Nanobody design against a cystatin-like protein from Polypteridae

Target sequence: MAYIWPKVGLLLLSGLLSVYCQNPGSPQPVPVNGTDVVNASEFAVQEFNDKYNKDDYIVLQMEILNATQQVVSGLMYYLEVAIQCTYCKKREPINSACTSCNGQKVCHFQVWEQAWLDSIELVKADCPSDWS

Starting nanobody, numbered sequentially along the chain: QVQLVESGGGSVQAGGSLRLSCAASGYIFRYRPMAWFRQAPGKGDERVAVIWPGDGDTNYADSVKGRFTISQDNAKNTVYLQMNSLKPEDTALYYCASISYTSIDPSSYNWGQGTQVTVSS

The two are predicted to dock like this:
């Protein structure tokens, strides 16, 4: 007496275990006000200003709108961040007066951190070209 | 909360050397630029040196280039200022800061209380 349903039930349990074991590698929502997220976003905006932003003026982080993290070789942060334009030049001498402007846009940053190696990297910065 | 505590100040003769330390409580150095500032008697604040996270790039005020070196040890959460060939005009209260990209106003930075450096002729 052999019927498929008992074997299918065992396979489904094995499939559930496989799916359960794969969840640590899936992107998971995380609070935008968590310390790790705040630090990753500040790093992303700093690196954006240093390496991606070709303008002479810095941008500021205004708000972290969304954050997810993914276990990879370390942690990958996927950040949706509102940034604001300024009239402040990069690497200006101390005491330069400057102001922010009214332009904002939303950028998508991917930040890869390997804490045991003391390593953090901005691996993707996707920002629209126009300010709104 | 981030607290910054400076040490290593003191008196030294002109031409001498000092090494300042700024110990951070917390996790901050991987994610923010760190800077040394100084305030000499009767003068405004001067940003002396900055170190950026990631690639460790640095920038110095013209008055100290070639004489001062900023560095950091992430394992110890400490930033250093090596000051060589000291001059009497280097006499100041030296203090460190953690730079923030959430405001253009330096009051938004985390500031240490400072350590006094006095260079006698």
């Amino acid at each position: 007496m052999a019927y498929i349903w008992p074997k299918v039930g065992l396979l489904l349990l094995s499939g559930l275990l496989s799916v359960y074991c794969q969840n640590p590698g899936s992107p998971q929502p995380v609070p935008v006000n968590g310390t790790d997220v705040v630090n990753a976003s500040e790093f992303a905006v700093q690196e954006f200003n240093d390496k991606y932003n070709k303008d002479d003026y810095i941008v500021l982080q205004m708000e972290i709108l969304n954050a997810t993290q993914q276990v990879v070789s370390g942690l990958m942060y996927y950040l949706e961040v509102a940034i604001q334009c300024t009239y402040c030049k990069k690497r200006e001498p101390i005491n330069s007066a400057c102001t922010s402007c009214n332009g904002q846009k939303v950028c998508h940053f991917q930040v890869w951190e390997q804490a045991w190696l003391d390593s953090i990297e901005l691996v993707k910065a996707d920002c629209p070209s126009d300010w709104s | 909360q981030v607290q910054l505590v400076e040490s290593g100040g003191g008196s030294v003769q002109a031409g001498g050397s000092l090494r300042l330390s700024c110990a951070a409580s917390g996790y901050i150095f991987r994610y923010r630029p760190m800077a040394w500032f100084r305030q000499a008697p009767g003068k405004g604040d001067e940003r002396v040196a900055v170190i950026w996270p990631g690639d460790g790039d640095t920038n110095y005020a013209d008055s100290v280039k070639g004489r001062f070196t900023i560095s950091q040890d992430n394992a110890k959460n400490t930033v250093y200022l090596q000051m060589n060939s000291l001059k009497p005009e280097d006499t100041a209260l030296y203090y460190c800061a953690s730079i923030s990209y959430t405001s253009i106003d330096p009051s938004s930075y985390n500031w240490g209380q400072g350590t006094q450096v006095t260079v006698s002729s």

All structures and binding effects described here were predicted by computation, and none was measured.

1. The predicted grip of the D55G variant on the target loosened. Neither the CDR2 aspartate nor the glycine that replaced it made a steady contact with the target, so the contacts did not explain the loss. Glycine may have made the loop more flexible, or the missing charge may have mattered at longer range.

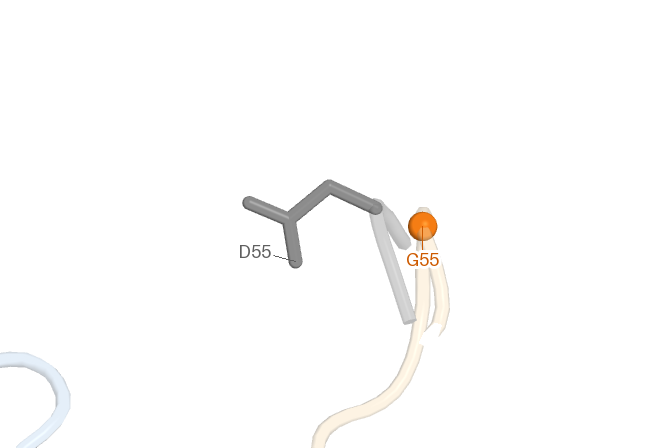
D55G, with the old binder laid onto the new pose and no target residue near enough to draw; in the close-ups, old side chains are gray, new ones orange and target residues blue. These views use one predicted model apiece and draw its polar contacts as dashes; only those that persist from model to model count as bonds in the text.

2. Carrying R30N/S103W, the binder was predicted to bind far worse than the parent sequence. R30, in CDR1, had formed a salt bridge with target D118, while S103, in CDR3, had only grazed target L60. The variant could not be placed on the target with confidence. Neutral asparagine cannot keep a salt bridge, and tryptophan needs far more room than serine, so either mutation could have been responsible.

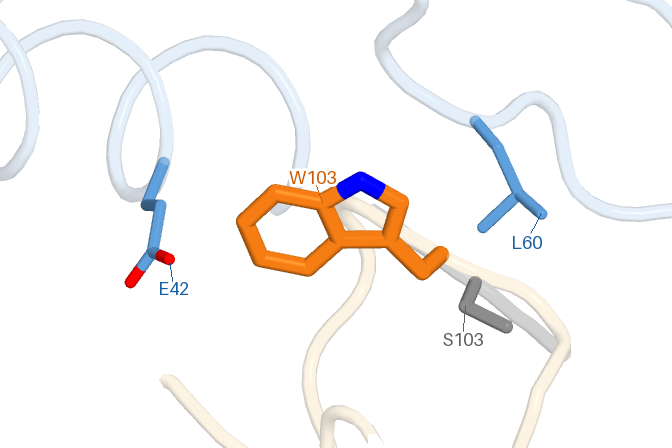
S103W, shown with target residues E42 and L60.

3. The takeaway for Y31R/P106G was that predicted binding deteriorated. Y31, in CDR1, had packed against target F43 and I120. Arginine still lay against both and added a backbone hydrogen bond to target Q46, but its flexible, charged side chain was probably a poorer match for that hydrophobic patch than a ring. CDR3 position 106 had no steady contact as proline or glycine, although removing proline could have loosened the loop. This design did not separate the two effects.

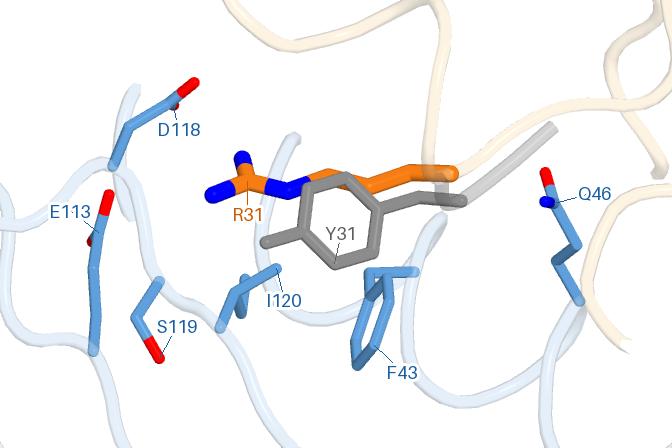
Y31R, with the old binder laid onto the new pose, among target F43, Q46, E113, D118, S119 and I120.

4. For the Y31K variant, the computed strength of binding shrank. The tyrosine's packing on target F43 and I120 gave way to a complex with no reliable pose. As this was a single mutation, the cost belonged to position 31. Lysine offers a thin chain and a charged tip in place of a flat face, and the target's nearby acidic residues apparently did not make up the difference.

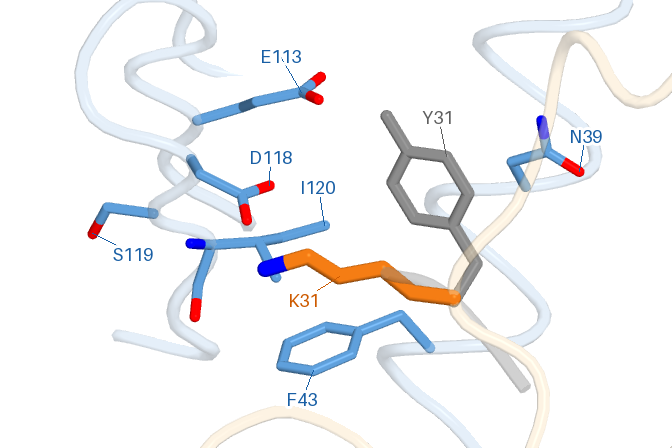
Y31K, with the variant laid onto the earlier design's pose, among target N39, F43, E113, D118, S119 and I120.

5. Introduced into the binder alone, Y31R gave a predicted affinity that was compromised. The tyrosine that had rested on target F43 and I120 was gone, and this time the model settled on no convincing pose, which made the arginine contacts in design 3 look less secure. Arginine was evidently harmful without P106G. Taken with the lysine result, this suggested that the patch was ill suited to long, positively charged side chains.

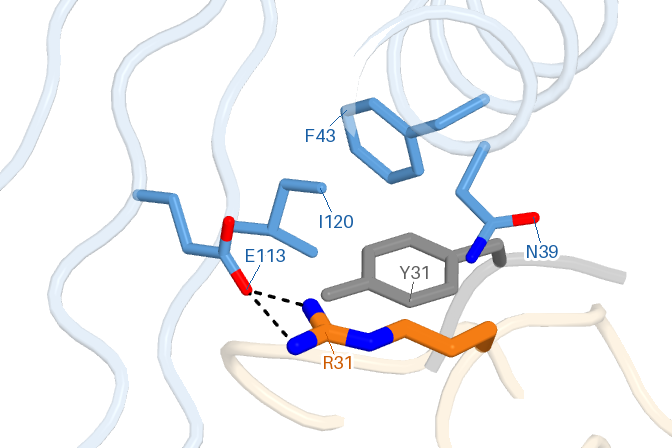
Y31R, shown with target N39, F43, E113 and I120.

6. The binder bearing I28Q/P33D outperformed the parent sequence in the prediction. CDR1 position 28 made no steady contact before or after. P33 had made none either, but D33 packed against Q46 on a target helix and hydrogen-bonded to it, including through the backbone. Replacing proline frees a backbone NH and adds a polar side chain, which plausibly outweighed placing a negative charge near target D50. Elsewhere, binder Y31 gained a backbone hydrogen bond to target Q46, and binder D55 a salt bridge with target R91. The contacts pointed to P33D, though neither mutation was tested alone. Both were carried forward in the new parent sequence.

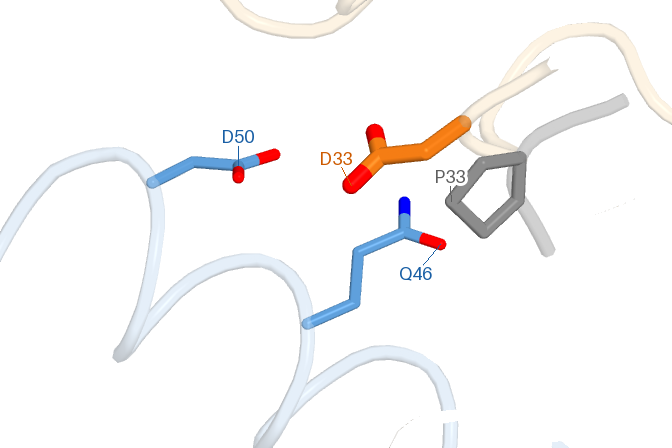
P33D, shown with target Q46 and D50.

7. The modelled grip of the Y27R/G54L variant neither tightened nor loosened appreciably. In CDR1, Y27 had packed on and hydrogen-bonded to target N39, whereas arginine formed a salt bridge with target E113. In CDR2, G54 had only brushed target E47 and K51, while leucine packed on E47 and made a backbone hydrogen bond to K51. Binder R47 and D57 also picked up contacts around target R91 and E92. The gains may simply have offset the loss at N39, and the mutations were not kept.

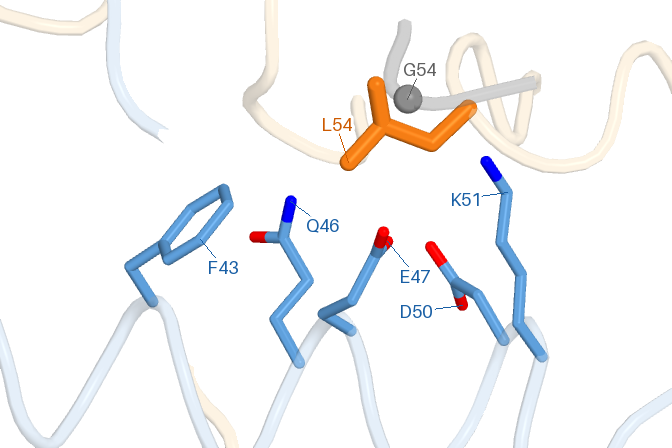
G54L, shown with target F43, Q46, E47, D50 and K51.

8. Carrying D33Y/Y101F, the binder was expected to bind far worse than the parent sequence. Y33 still packed on target Q46 but lost the aspartate's hydrogen bonds. In CDR3, Y101 had packed against target Q46, N49 and I58. Phenylalanine kept only I58 of these, along with the backbone-to-backbone hydrogen bond to target Q61. Both mutations thus weakened contact with Q46, suggesting that this polar stretch of helix needed polar partners, including perhaps the hydroxyl of Y101. Their separate costs remained unknown.

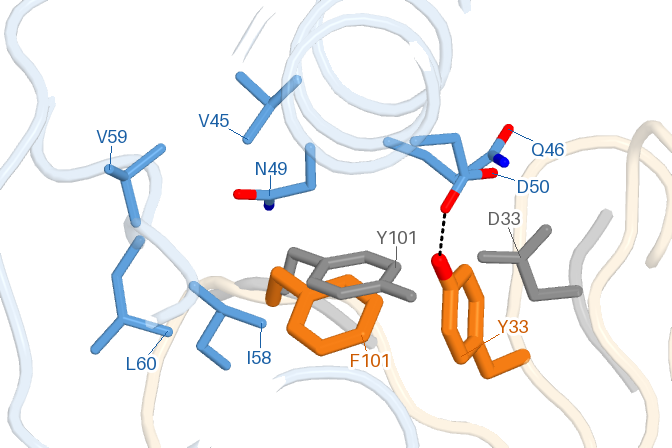
D33Y and Y101F, shown with target V45, Q46, N49, D50, I58, V59 and L60.

9. For Y31H, the upshot was that predicted binding held about steady. Histidine reproduced the tyrosine's packing on target F43 and I120 and its backbone hydrogen bond to target Q46. Like tyrosine, it is a flat, largely uncharged ring, which may be why it was tolerated here when lysine and arginine had not been in the starting sequence. It brought no clear gain, and the parent sequence retained Y31.

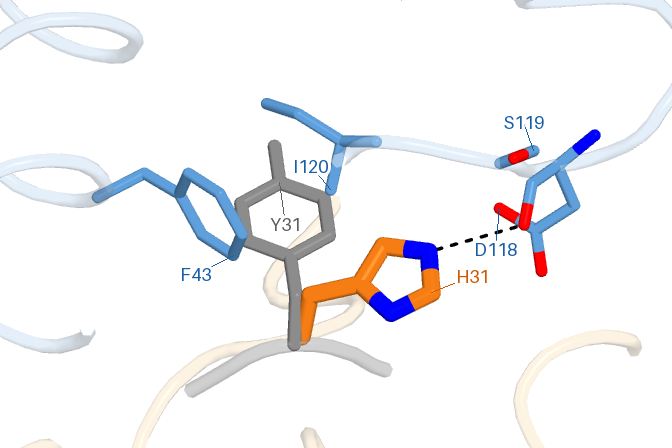
Y31H, shown with target F43, D118, S119 and I120.

10. For the N59V/S103E variant, the predicted strength of binding shrank sharply. N59, in CDR2, had made only glancing contact with target R91, as had binder S103 with target L60, yet the variant had no trustworthy pose. Such light contacts did not account for so large a loss. Glutamate may have been unwelcome beside a leucine, or valine a poor substitute for a polar residue beside an arginine.

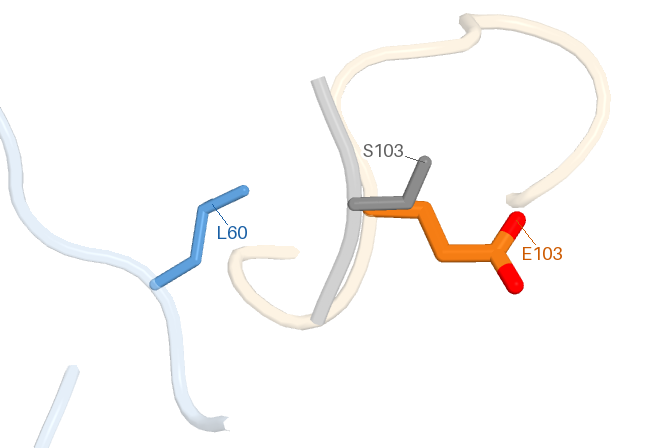
S103E, shown with target L60.

11. Introduced into the binder, W52E gave a predicted affinity that was greatly improved. The CDR2 tryptophan had packed on R91 in a target loop. Glutamate instead formed a salt bridge with K51 on the target helix and packed against the neighbouring D50, despite their like charges. The wider interface shifted too. Binder Y31 gained a hydrogen bond to target E113, R32 packed on target Q46, and framework F37 packed on target I94. In exchange, binder R30 lost its packing on target D118, and Y31 and D33 each gave up some contact with target Q46. The benefit of this single mutation probably came both from the charge pairing and from a better seating once the bulky ring was gone. It joined I28Q/P33D in the parent sequence.

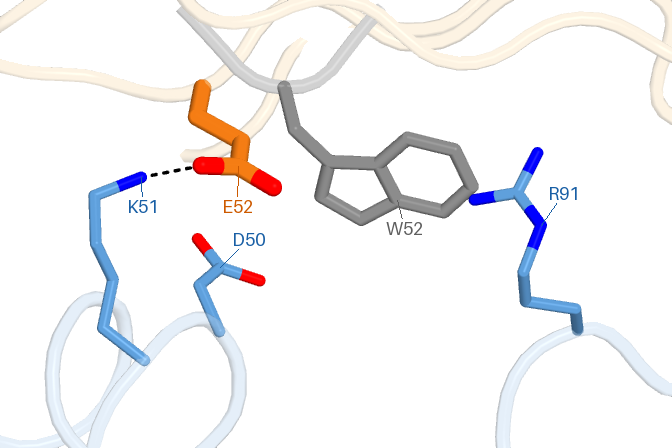
W52E, shown with target D50, K51 and R91.

12. The binder bearing E52W/P106G underperformed the parent sequence by a wide margin in the prediction. The restored tryptophan returned to target R91, giving up the salt bridge with target K51. Binder P106 had by now come to pack on target I94, and glycine lost that contact. Framework F37 and D45 also left I94, and new contacts, including binder Y101 on I94, did not compensate. Design 11 implied that the reversion was costly in itself, while the share due to P106G was unresolved.

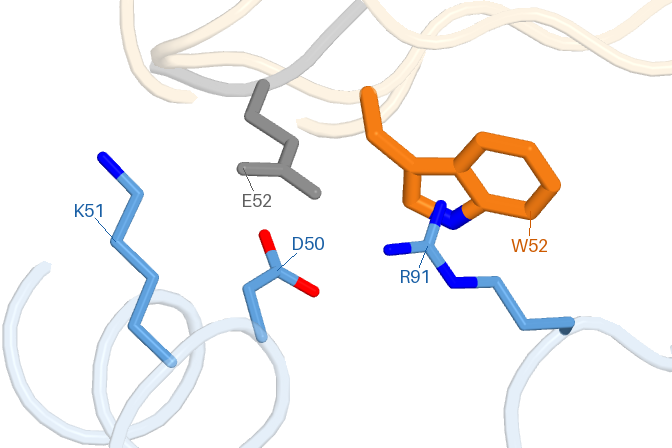
E52W, shown with target D50, K51 and R91.

13. The predicted grip of the V50L/S103H variant loosened markedly. V50, in CDR2, had lightly touched target R91, and leucine made no steady contact. H103 skimmed target L60 much as serine had. The clearer changes lay elsewhere: binder D33 traded its backbone hydrogen bond to target Q46 for packing, R32 left Q46, and F37 left target I94, although binder T102 and P106 gained some packing. Either larger side chain might have nudged the binder out of position. Every replacement of S103 had fared badly, but always alongside another mutation.

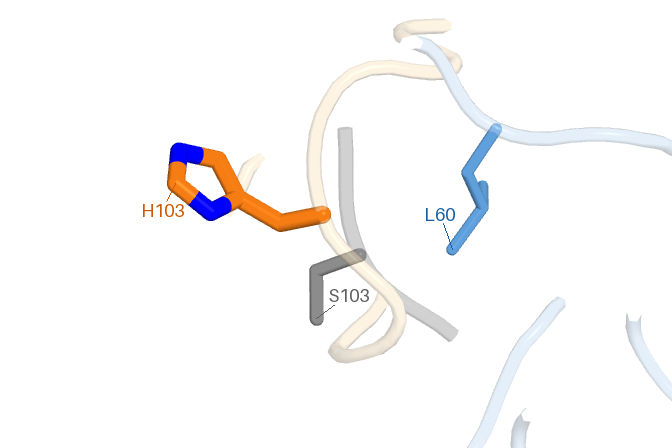
S103H, shown with target L60.

14. Carrying D33P/E52Y, the binder was modelled as binding worse than the parent sequence. Proline packed on target Q46 but, having no backbone NH, lost the hydrogen bond that D33 had made. Y52 only grazed Q46, and the salt bridge with target K51 disappeared. Binder Y31 also slipped off target F43. Both mutations removed a negative charge from beside target D50, so the decline suggested that the lost polar bonds were worth more than any relief from repulsion.

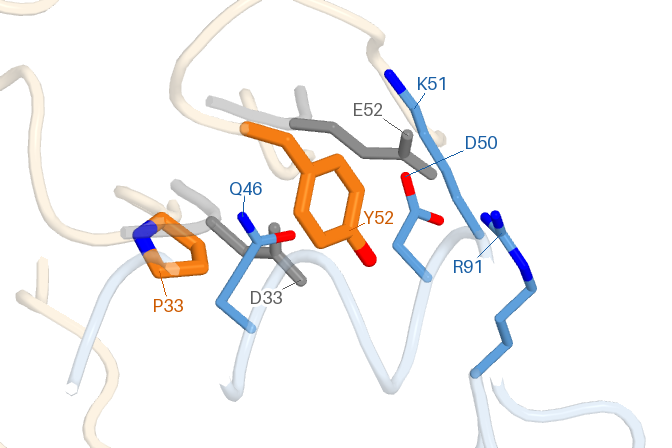
D33P and E52Y, shown with target Q46, D50, K51 and R91.

15. With Y31H/T102V, the takeaway was that predicted binding deteriorated severely. In this parent sequence, Y31 packed on target N39, F43 and I120 and hydrogen-bonded to target E113. Histidine kept only I120 and added a backbone hydrogen bond to target Q46. In CDR3, T102 had sat lightly against target L60 and Q61, and valine packed on Q61. Meanwhile, binder D45 and W111 lost target I94, and binder I99 lost its backbone hydrogen bond to Q46. Histidine had been tolerated in design 9, but after W52E the tyrosine was doing more, perhaps beyond the reach of a smaller ring. The loss of the threonine hydroxyl could also have been to blame.

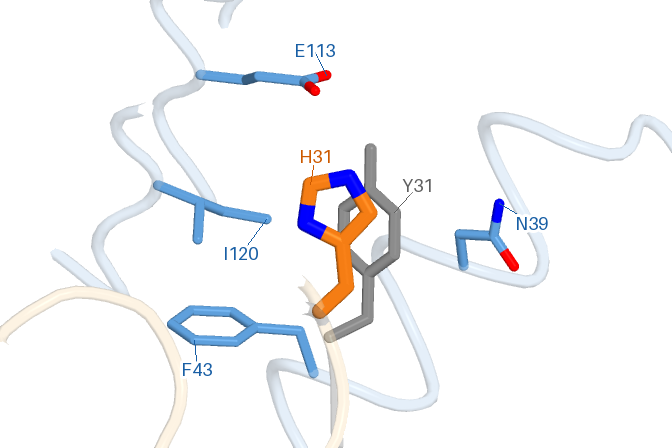
Y31H, shown with target N39, F43, E113 and I120.

The best design overall was design 11, which carried I28Q/P33D/W52E. It had a confidently modelled interface and was predicted to bind far better than the starting nanobody.

Final sequence: QVQLVESGGGSVQAGGSLRLSCAASGYQFRYRDMAWFRQAPGKGDERVAVIEPGDGDTNYADSVKGRFTISQDNAKNTVYLQMNSLKPEDTALYYCASISYTSIDPSSYNWGQGTQVTVSS

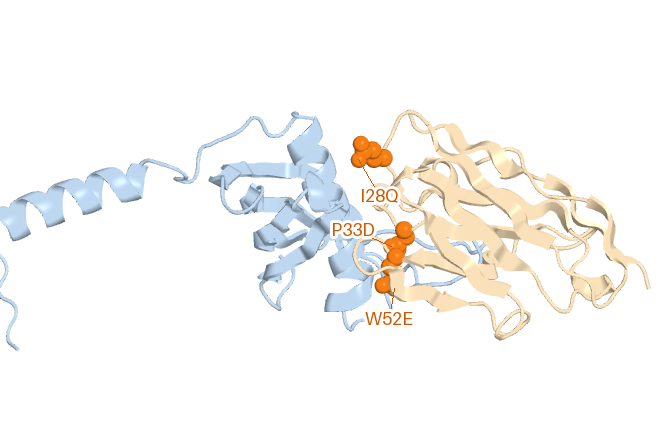
The whole final complex, with the target pale blue, the binder pale orange and the side chains that differ from the start as orange spheres.

The predictions favored a binder that met the target's helix from N39 to K51 with a mixture of rings and polar groups. Target F43 and I120 suited an aromatic residue at binder position 31, with tyrosine also reaching target E113. Target Q46 was a hub for binder R32, D33, I99 and Y101, and the better designs had a free backbone NH at 33 and a tyrosine at 101, whose backbone paired with target Q61. The clearest preference was for glutamate at binder position 52, which faced target K51 together with binder D55 and D57.

The favored design also kept binder R30 against target E113 and D118, and binder R32 against target E42. Its CDR3 I104 lay on target T86, C88, C98 and T99, while binder F37, D45, P106 and W111 gathered around target I94. These contacts were not tested by single mutations.

The predictions argued against lysine or arginine at binder position 31, bulky aromatics at 52, and glycine at 55. More tentatively, since the evidence came from paired mutations, they disfavored proline or tyrosine at 33, anything larger than serine at 103, and the loss of R30, P106 or the hydroxyls of Y101 and T102.